Designing a nanobody against a VapC family toxin

The target is a type II toxin-antitoxin system VapC family toxin from Alphaproteobacteria: MILLDTNVISELMRENPDPDVARWFSLNDGDAALPAIAVAELAFGIAKLPEGARRNALGQRLVEWRLRFADRSPGFTSNTAMLYGEIMANARRGGHNMAIPDAQIAAIALEHDCALATRNGRDFATTSVALINPWHAA

The starting nanobody, numbered sequentially along its chain, is: QVQLQESGGGLVQPGGSLRLSCIASGRTSSIAIVGWFRQVPGKERTFVSGIDFLIEKTYYVNSVKGRFTISRDRAKNTVYLQMNSLKPEDTAVYYCAALLKREDKAYWGQGTQVTVSS

Every structure and binding outcome here comes from computer prediction, and none has been measured in an experiment.

In the first round, what happens when the binder's CDR3 takes L99→W and D104→E?

Result: Predicted affinity falls. Both swaps enlarge a side chain while keeping it hydrophobic or acidic, respectively. The model cannot place either the starting design or this variant reliably on the target, so contacts offer no explanation. The starting design remains the running best.

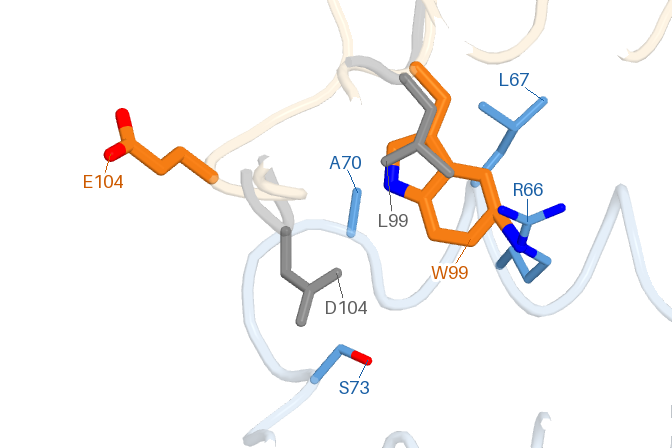
L99→W and D104→E near target R66, L67, A70 and S73, with old side chains in gray, new ones in orange and target residues in blue. Here and below, any dashes link polar atoms that lie close in one sampled model; the text goes by what most predictions agree on, which may be fewer bonds.

What if the same binder positions take L99→V and D104→P?

Result: Predicted binding is stronger, and this becomes the running best. A well-defined pose appears, with binder V99 resting against target L67 and A70, and binder P104 brushing target A70, D71 and S73. Valine offers a compact hydrophobic surface, while proline stiffens the loop and removes a negative charge near the acidic D71. Either swap could be responsible.

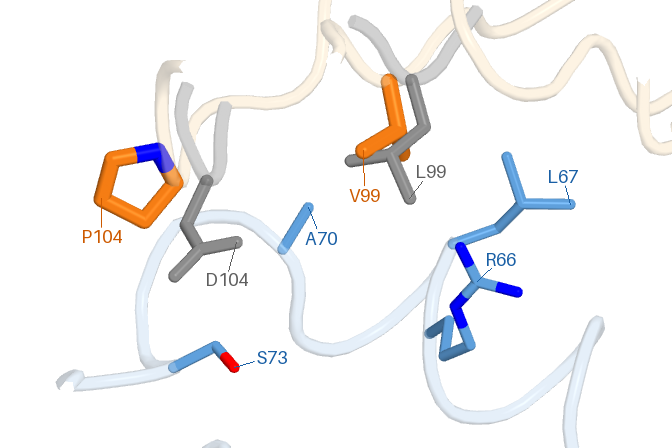
L99→V and D104→P beside target R66, L67, A70 and S73.

How does the binder respond to L54→Q and Y59→G in CDR2?

Result: Predicted affinity falls sharply, and the pose becomes uncertain. Binder L54 only grazes target R66, whereas binder Y59 lies along the target's helix at G59, Q60 and V63. A helical glycine leaves room for a broad ring, so removing the tyrosine is the likelier cause, though the swaps are not tested separately.

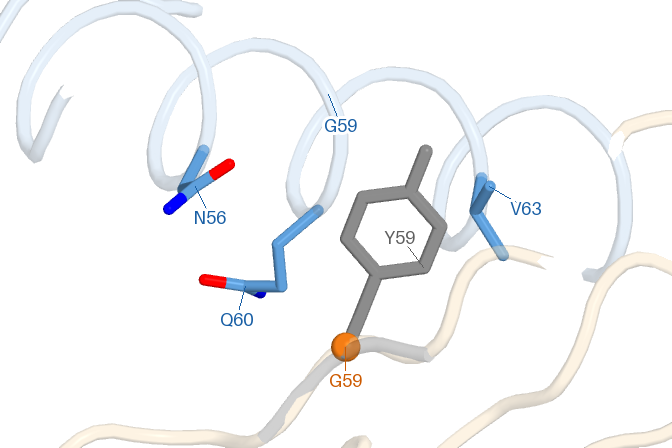
Y59→G, laid onto the earlier design's pose, with target N56, G59, Q60 and V63.

What comes of pairing G35→S in the binder's CDR1 with P104→A in CDR3?

Result: The predicted effect is strongly negative, leaving no dependable pose. In the running best, binder G35 lightly touches target L67, and binder P104 skims target A70, D71 and S73. Serine may crowd the leucine with a polar group, and alanine may let the loop loosen.

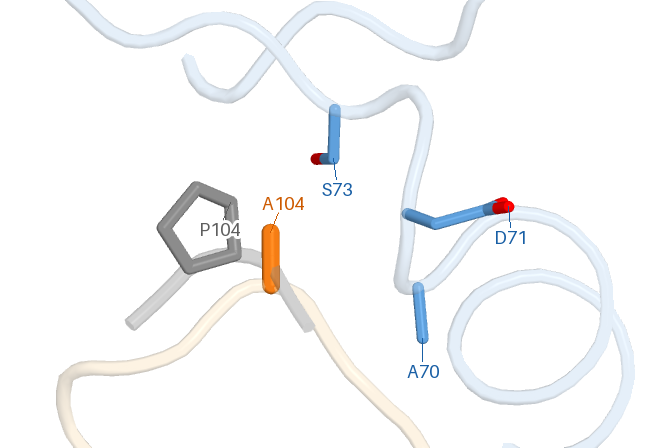
P104→A beside target A70, D71 and S73.

Do the binder swaps T58→A in CDR2 and L100→D in CDR3 make a difference?

Result: Predicted binding is essentially unchanged. Neither position has a lasting contact with the target before or after, which may be why losing a hydroxyl and gaining a charge matter so little. The running best stays as it is.

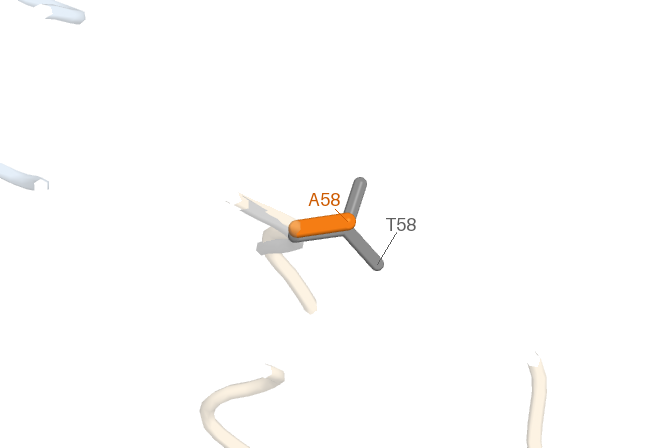
T58→A, with no target residue close enough to draw.

What does K57→R, alone in the binder's CDR2, do?

Result: The swap is expected to help, and it is carried forward. The lysine forms a salt bridge with target E51 while sitting near the positive target R55. Arginine keeps that arrangement and adds a hydrogen bond to target N56. Its broad guanidinium group plausibly serves this polar patch better, even though binder V99 slips away from target A70.

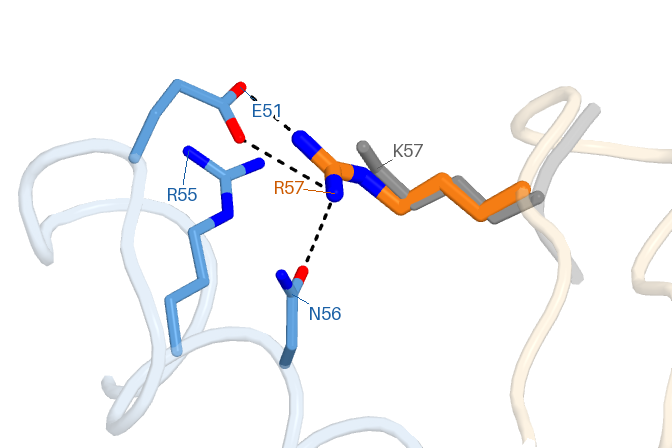
K57→R with target E51, R55 and N56.

How does the binder's CDR3 fare with A97→I and P104→D?

Result: Predicted binding is weaker. Isoleucine presses against target L67, which the alanine only grazes, and binder framework residue F47 also comes to rest on that leucine. D104 lightly touches target A70 and D71, as the proline does, along with S73. The extra packing brings no net benefit, perhaps because the isoleucine crowds the interface or because aspartate is flexible and repels D71.

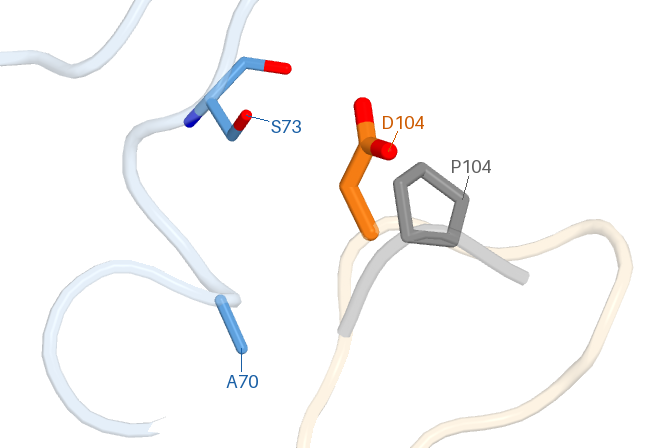
P104→D beside target A70 and S73.

What follows from I33→Y and G35→A in the binder's CDR1?

Result: This pair is expected to hurt. Binder I33 sits against target R66 and L67, while the tyrosine keeps L67 but trades R66 for V63. Position 35 still only brushes L67. Farther away, a backbone hydrogen bond between binder A106 and target D71 disappears, suggesting that added bulk at one or both positions nudges the binder out of place.

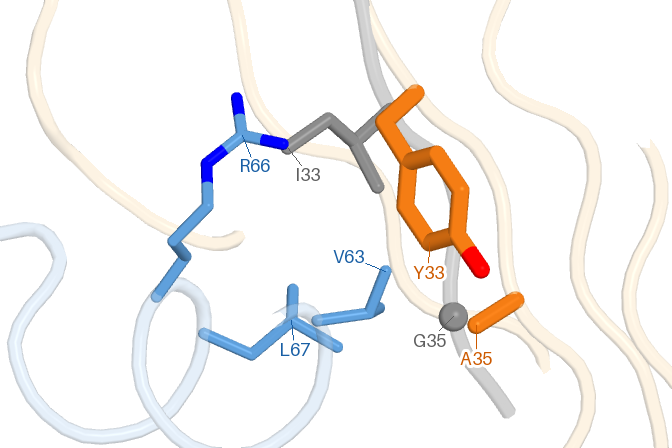
I33→Y and G35→A near target V63, R66 and L67.

Where do R57→I and Y59→K, both in CDR2, leave the binder?

Result: Predicted affinity drops steeply, with no trustworthy pose remaining. Isoleucine cannot reproduce the arginine's salt bridge to target E51 or its hydrogen bond to target N56. Lysine lacks the flat ring that covers target G59, Q60 and V63. Either loss could be costly, and they come together here.

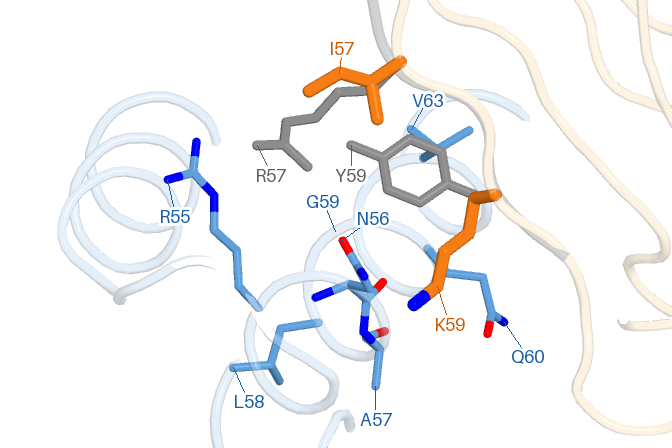
R57→I and Y59→K, laid onto the earlier design's pose, with target R55 through Q60 and V63.

What is the effect of S29→D in the binder's CDR1 together with T58→A in CDR2?

Result: The predicted effect is positive, and both swaps join the running best. Neither position touches the target consistently, before or after, but binder Y59 now also leans on target N56. The contacts at the swapped positions do not explain the gain, which may be indirect. T58→A was earlier part of a neutral pair, but that does not isolate S29→D as the cause.

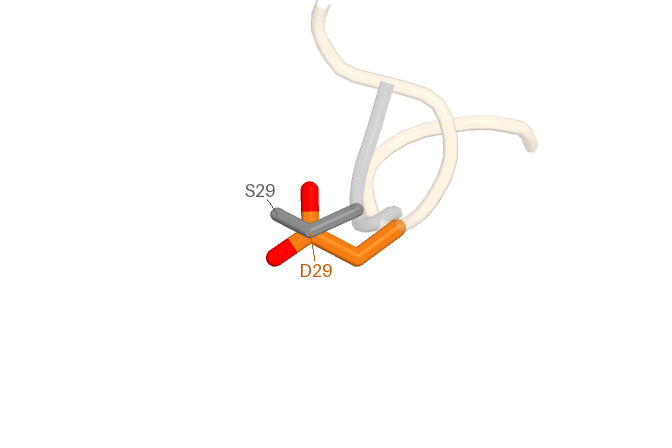
S29→D, with no target residue near enough to be shown.

What happens with V34→K in the binder's CDR1 and P104→I in CDR3?

Result: Predicted binding is much weaker, and the model no longer settles on a pose. Binder V34 grazes target L67, and binder P104 grazes target A70 and S73. Position 34 usually points into a nanobody's core, where a charge would be poorly tolerated. Isoleucine also gives up proline's hold on the backbone, so the damage could come from either loop.

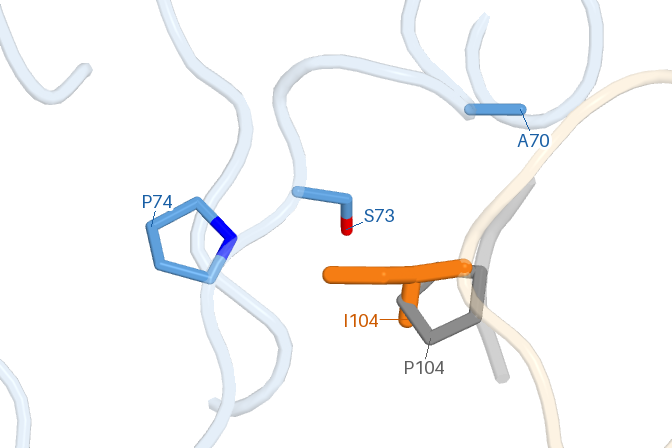
P104→I beside target A70, S73 and P74.

How about V34→L in the binder's CDR1 with D52→E in CDR2?

Result: Predicted affinity holds about level, so the running best is retained. Glutamate preserves the aspartate's salt bridge to target R66, and its longer chain also reaches target V63. Leucine loses the valine's faint contact with target L67. Hydrogen bonds from binder R57 to target N56 and from binder A106 to target D71 also go, so gains and losses may cancel.

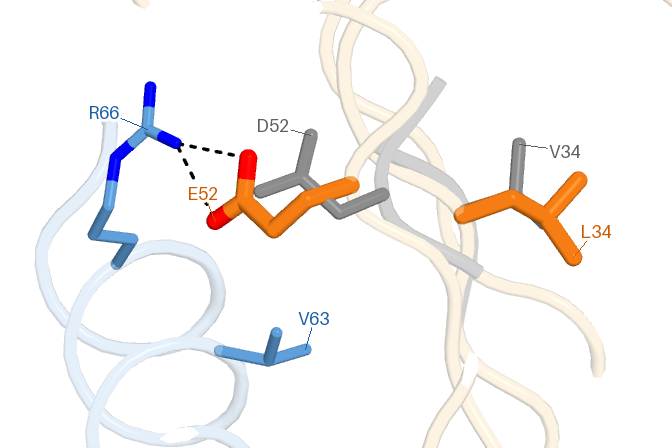
D52→E and V34→L with target V63 and R66.

What do A32→G and G35→A do in the binder's CDR1?

Result: The predicted effect is negative. Position 32 stays clear of the target, and position 35 still just touches target L67. The losses lie elsewhere: binder F47 leaves target V63, binder Y59 leaves target N56, and binder A106 loses its backbone hydrogen bond to target D71. An added methyl beside L67 might shift the whole pose, although glycine at 32 could also loosen the loop.

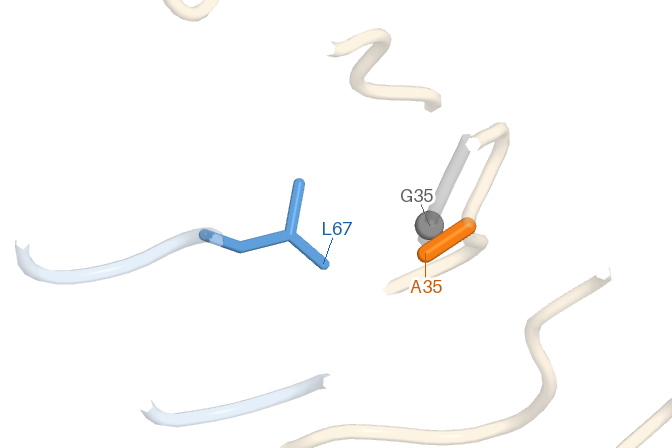
G35→A beside target L67.

How does the binder take I33→R in CDR1 with L54→V in CDR2?

Result: These swaps are expected to hurt badly, and no reliable pose survives. Binder I33 nestles against target R66 and L67, while binder L54 makes only glancing contact with R66. Arginine at 33 would put a positive charge beside another arginine and a hydrophobic leucine. That seems more disruptive than shortening L54, though the pair cannot settle the matter.

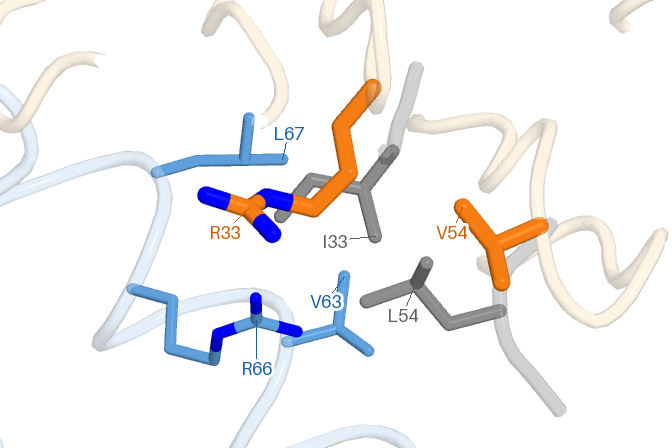
I33→R and L54→V near target V63, R66 and L67.

What if the binder carries G35→S in CDR1 and D52→G in CDR2?

Result: Predicted affinity falls a long way, and the binder's placement becomes unclear. Glycine at 52 removes the carboxylate that pairs with target R66, a partnership that glutamate preserved. Serine at 35 again adds a polar side chain where glycine skims target L67. Both designs containing it lose their pose, but each also carries another plausible cause.

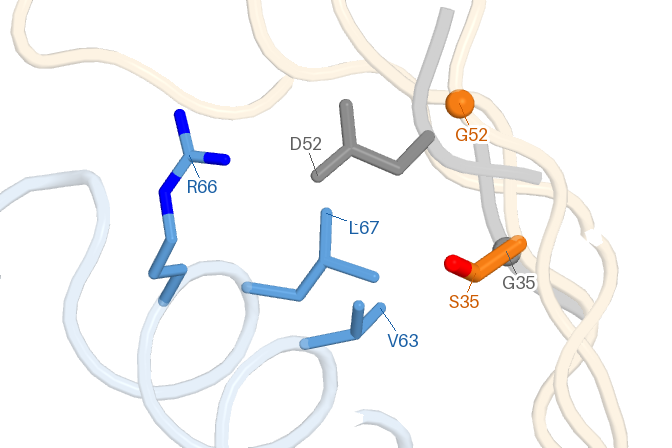
G35→S and D52→G near target V63, R66 and L67.

What results from V99→A and L100→D in the binder's CDR3?

Result: Predicted affinity rises, making this the new running best. Binder V99 sits against target L67 and A70, whereas alanine touches them and R66 only lightly. Position 100 still has no lasting contact. Binder K105 gains a backbone-to-backbone hydrogen bond with target A70, and binder A106 settles against that same residue. In exchange, binder Y59 leaves target N56 and A106 loses its hydrogen bond to target D71. A smaller residue at 99 may let CDR3 lie closer to the target's loop, but a contribution from D100 cannot be excluded.

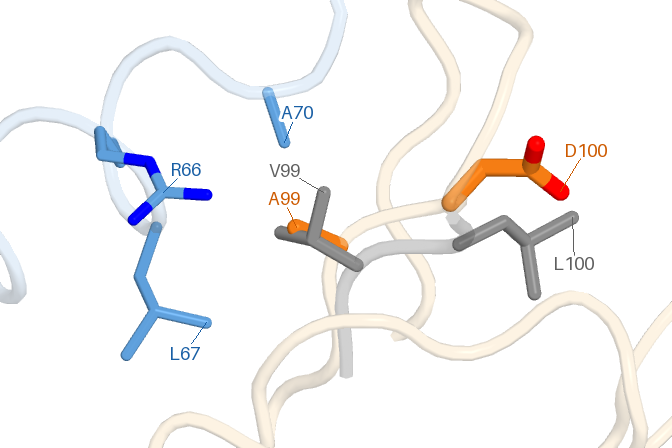
V99→A and L100→D with target R66, L67 and A70.

What happens when the binder takes R57→K in CDR2 and A99→L in CDR3?

Result: Predicted binding is far weaker. Lysine hydrogen-bonds to target N56 but loses the salt bridge to target E51, while staying near the like charge of target R55. Leucine presses on target R66 and A70, which alanine only brushes, and binder I33 and A106 lose their respective contacts with those residues. The leucine may be wedging the surfaces apart. Lysine did reach E51 in earlier designs, so the lost bridge may reflect a shifted pose.

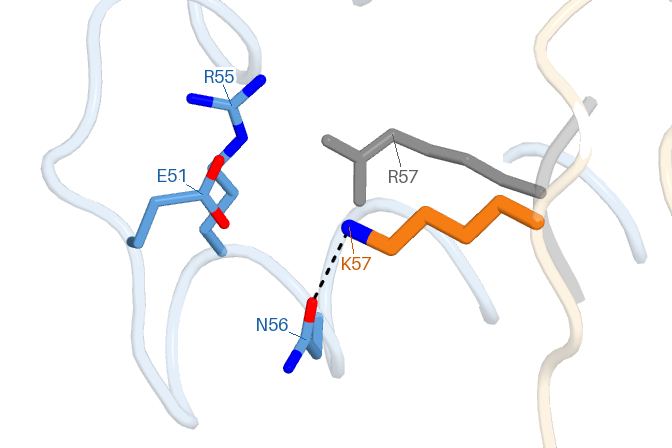
R57→K with target E51, R55 and N56.

What does A97→L do on its own in the binder's CDR3?

Result: The swap is expected to hurt, and it is not kept. Leucine sits firmly against target L67, where alanine makes slight contact. However, binder framework residue F37 loses its packing on target R68, and binder R45 loses its backbone hydrogen bond to that arginine. Bulk at 97 apparently gains a local contact by displacing its neighbors, and the earlier decline with isoleucine also fits a preference for a small side chain.

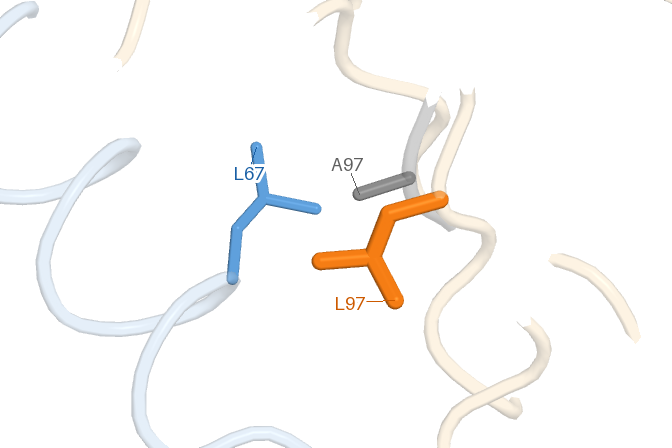
A97→L beside target L67.

The best design overall carries S29→D, K57→R, T58→A, L99→A, L100→D and D104→P. Its predicted binding is far stronger than that of the starting nanobody, and its interface is modelled with confidence.

Its sequence is: QVQLQESGGGLVQPGGSLRLSCIASGRTDSIAIVGWFRQVPGKERTFVSGIDFLIERAYYVNSVKGRFTISRDRAKNTVYLQMNSLKPEDTAVYYCAAADKREPKAYWGQGTQVTVSS

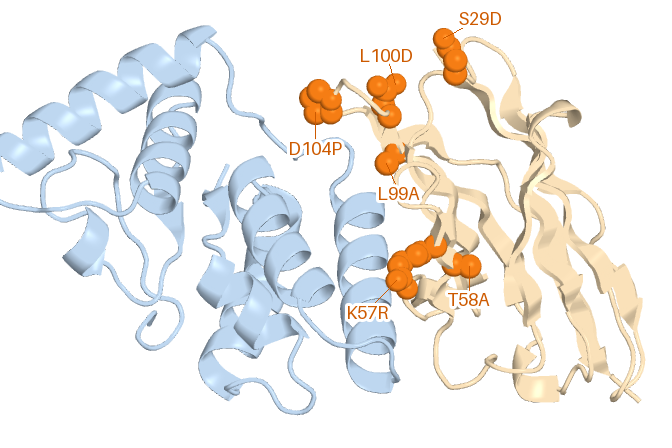
The whole final complex, with the target in pale blue, the binder in pale orange and side chains that differ from the start as orange spheres.

What does this target want from a binder? The predictions favor hydrophobic and aromatic cover along its helical surface. Binder Y59 lies over target G59, Q60 and V63, and binder I33 meets target R66 and L67. The framework takes part too, with F47 on target Q60, V63 and E64, F37 on target L67 and R68, and R45 making a backbone hydrogen bond to R68.

They also favor matched charges: an acidic residue at binder 52, either aspartate or glutamate, for target R66, and arginine at binder 57 for target E51. At the target's loop, the favored CDR3 has proline at 104 against D71, the backbone of K105 bonded to A70, and A106 resting on both. Binder positions 29, 58 and 100 make no lasting contact and seem to allow more freedom.

Around target L67, the predictions favor leaving room, with glycine at binder 35 and alanine at 97 and 99. They argue against bulk at those positions, positive charge at 33 or 34, and giving up Y59, P104 or either charge pairing. Most of these preferences are inferred from paired swaps, and only arginine over lysine at 57 and alanine over leucine at 97 are tested alone.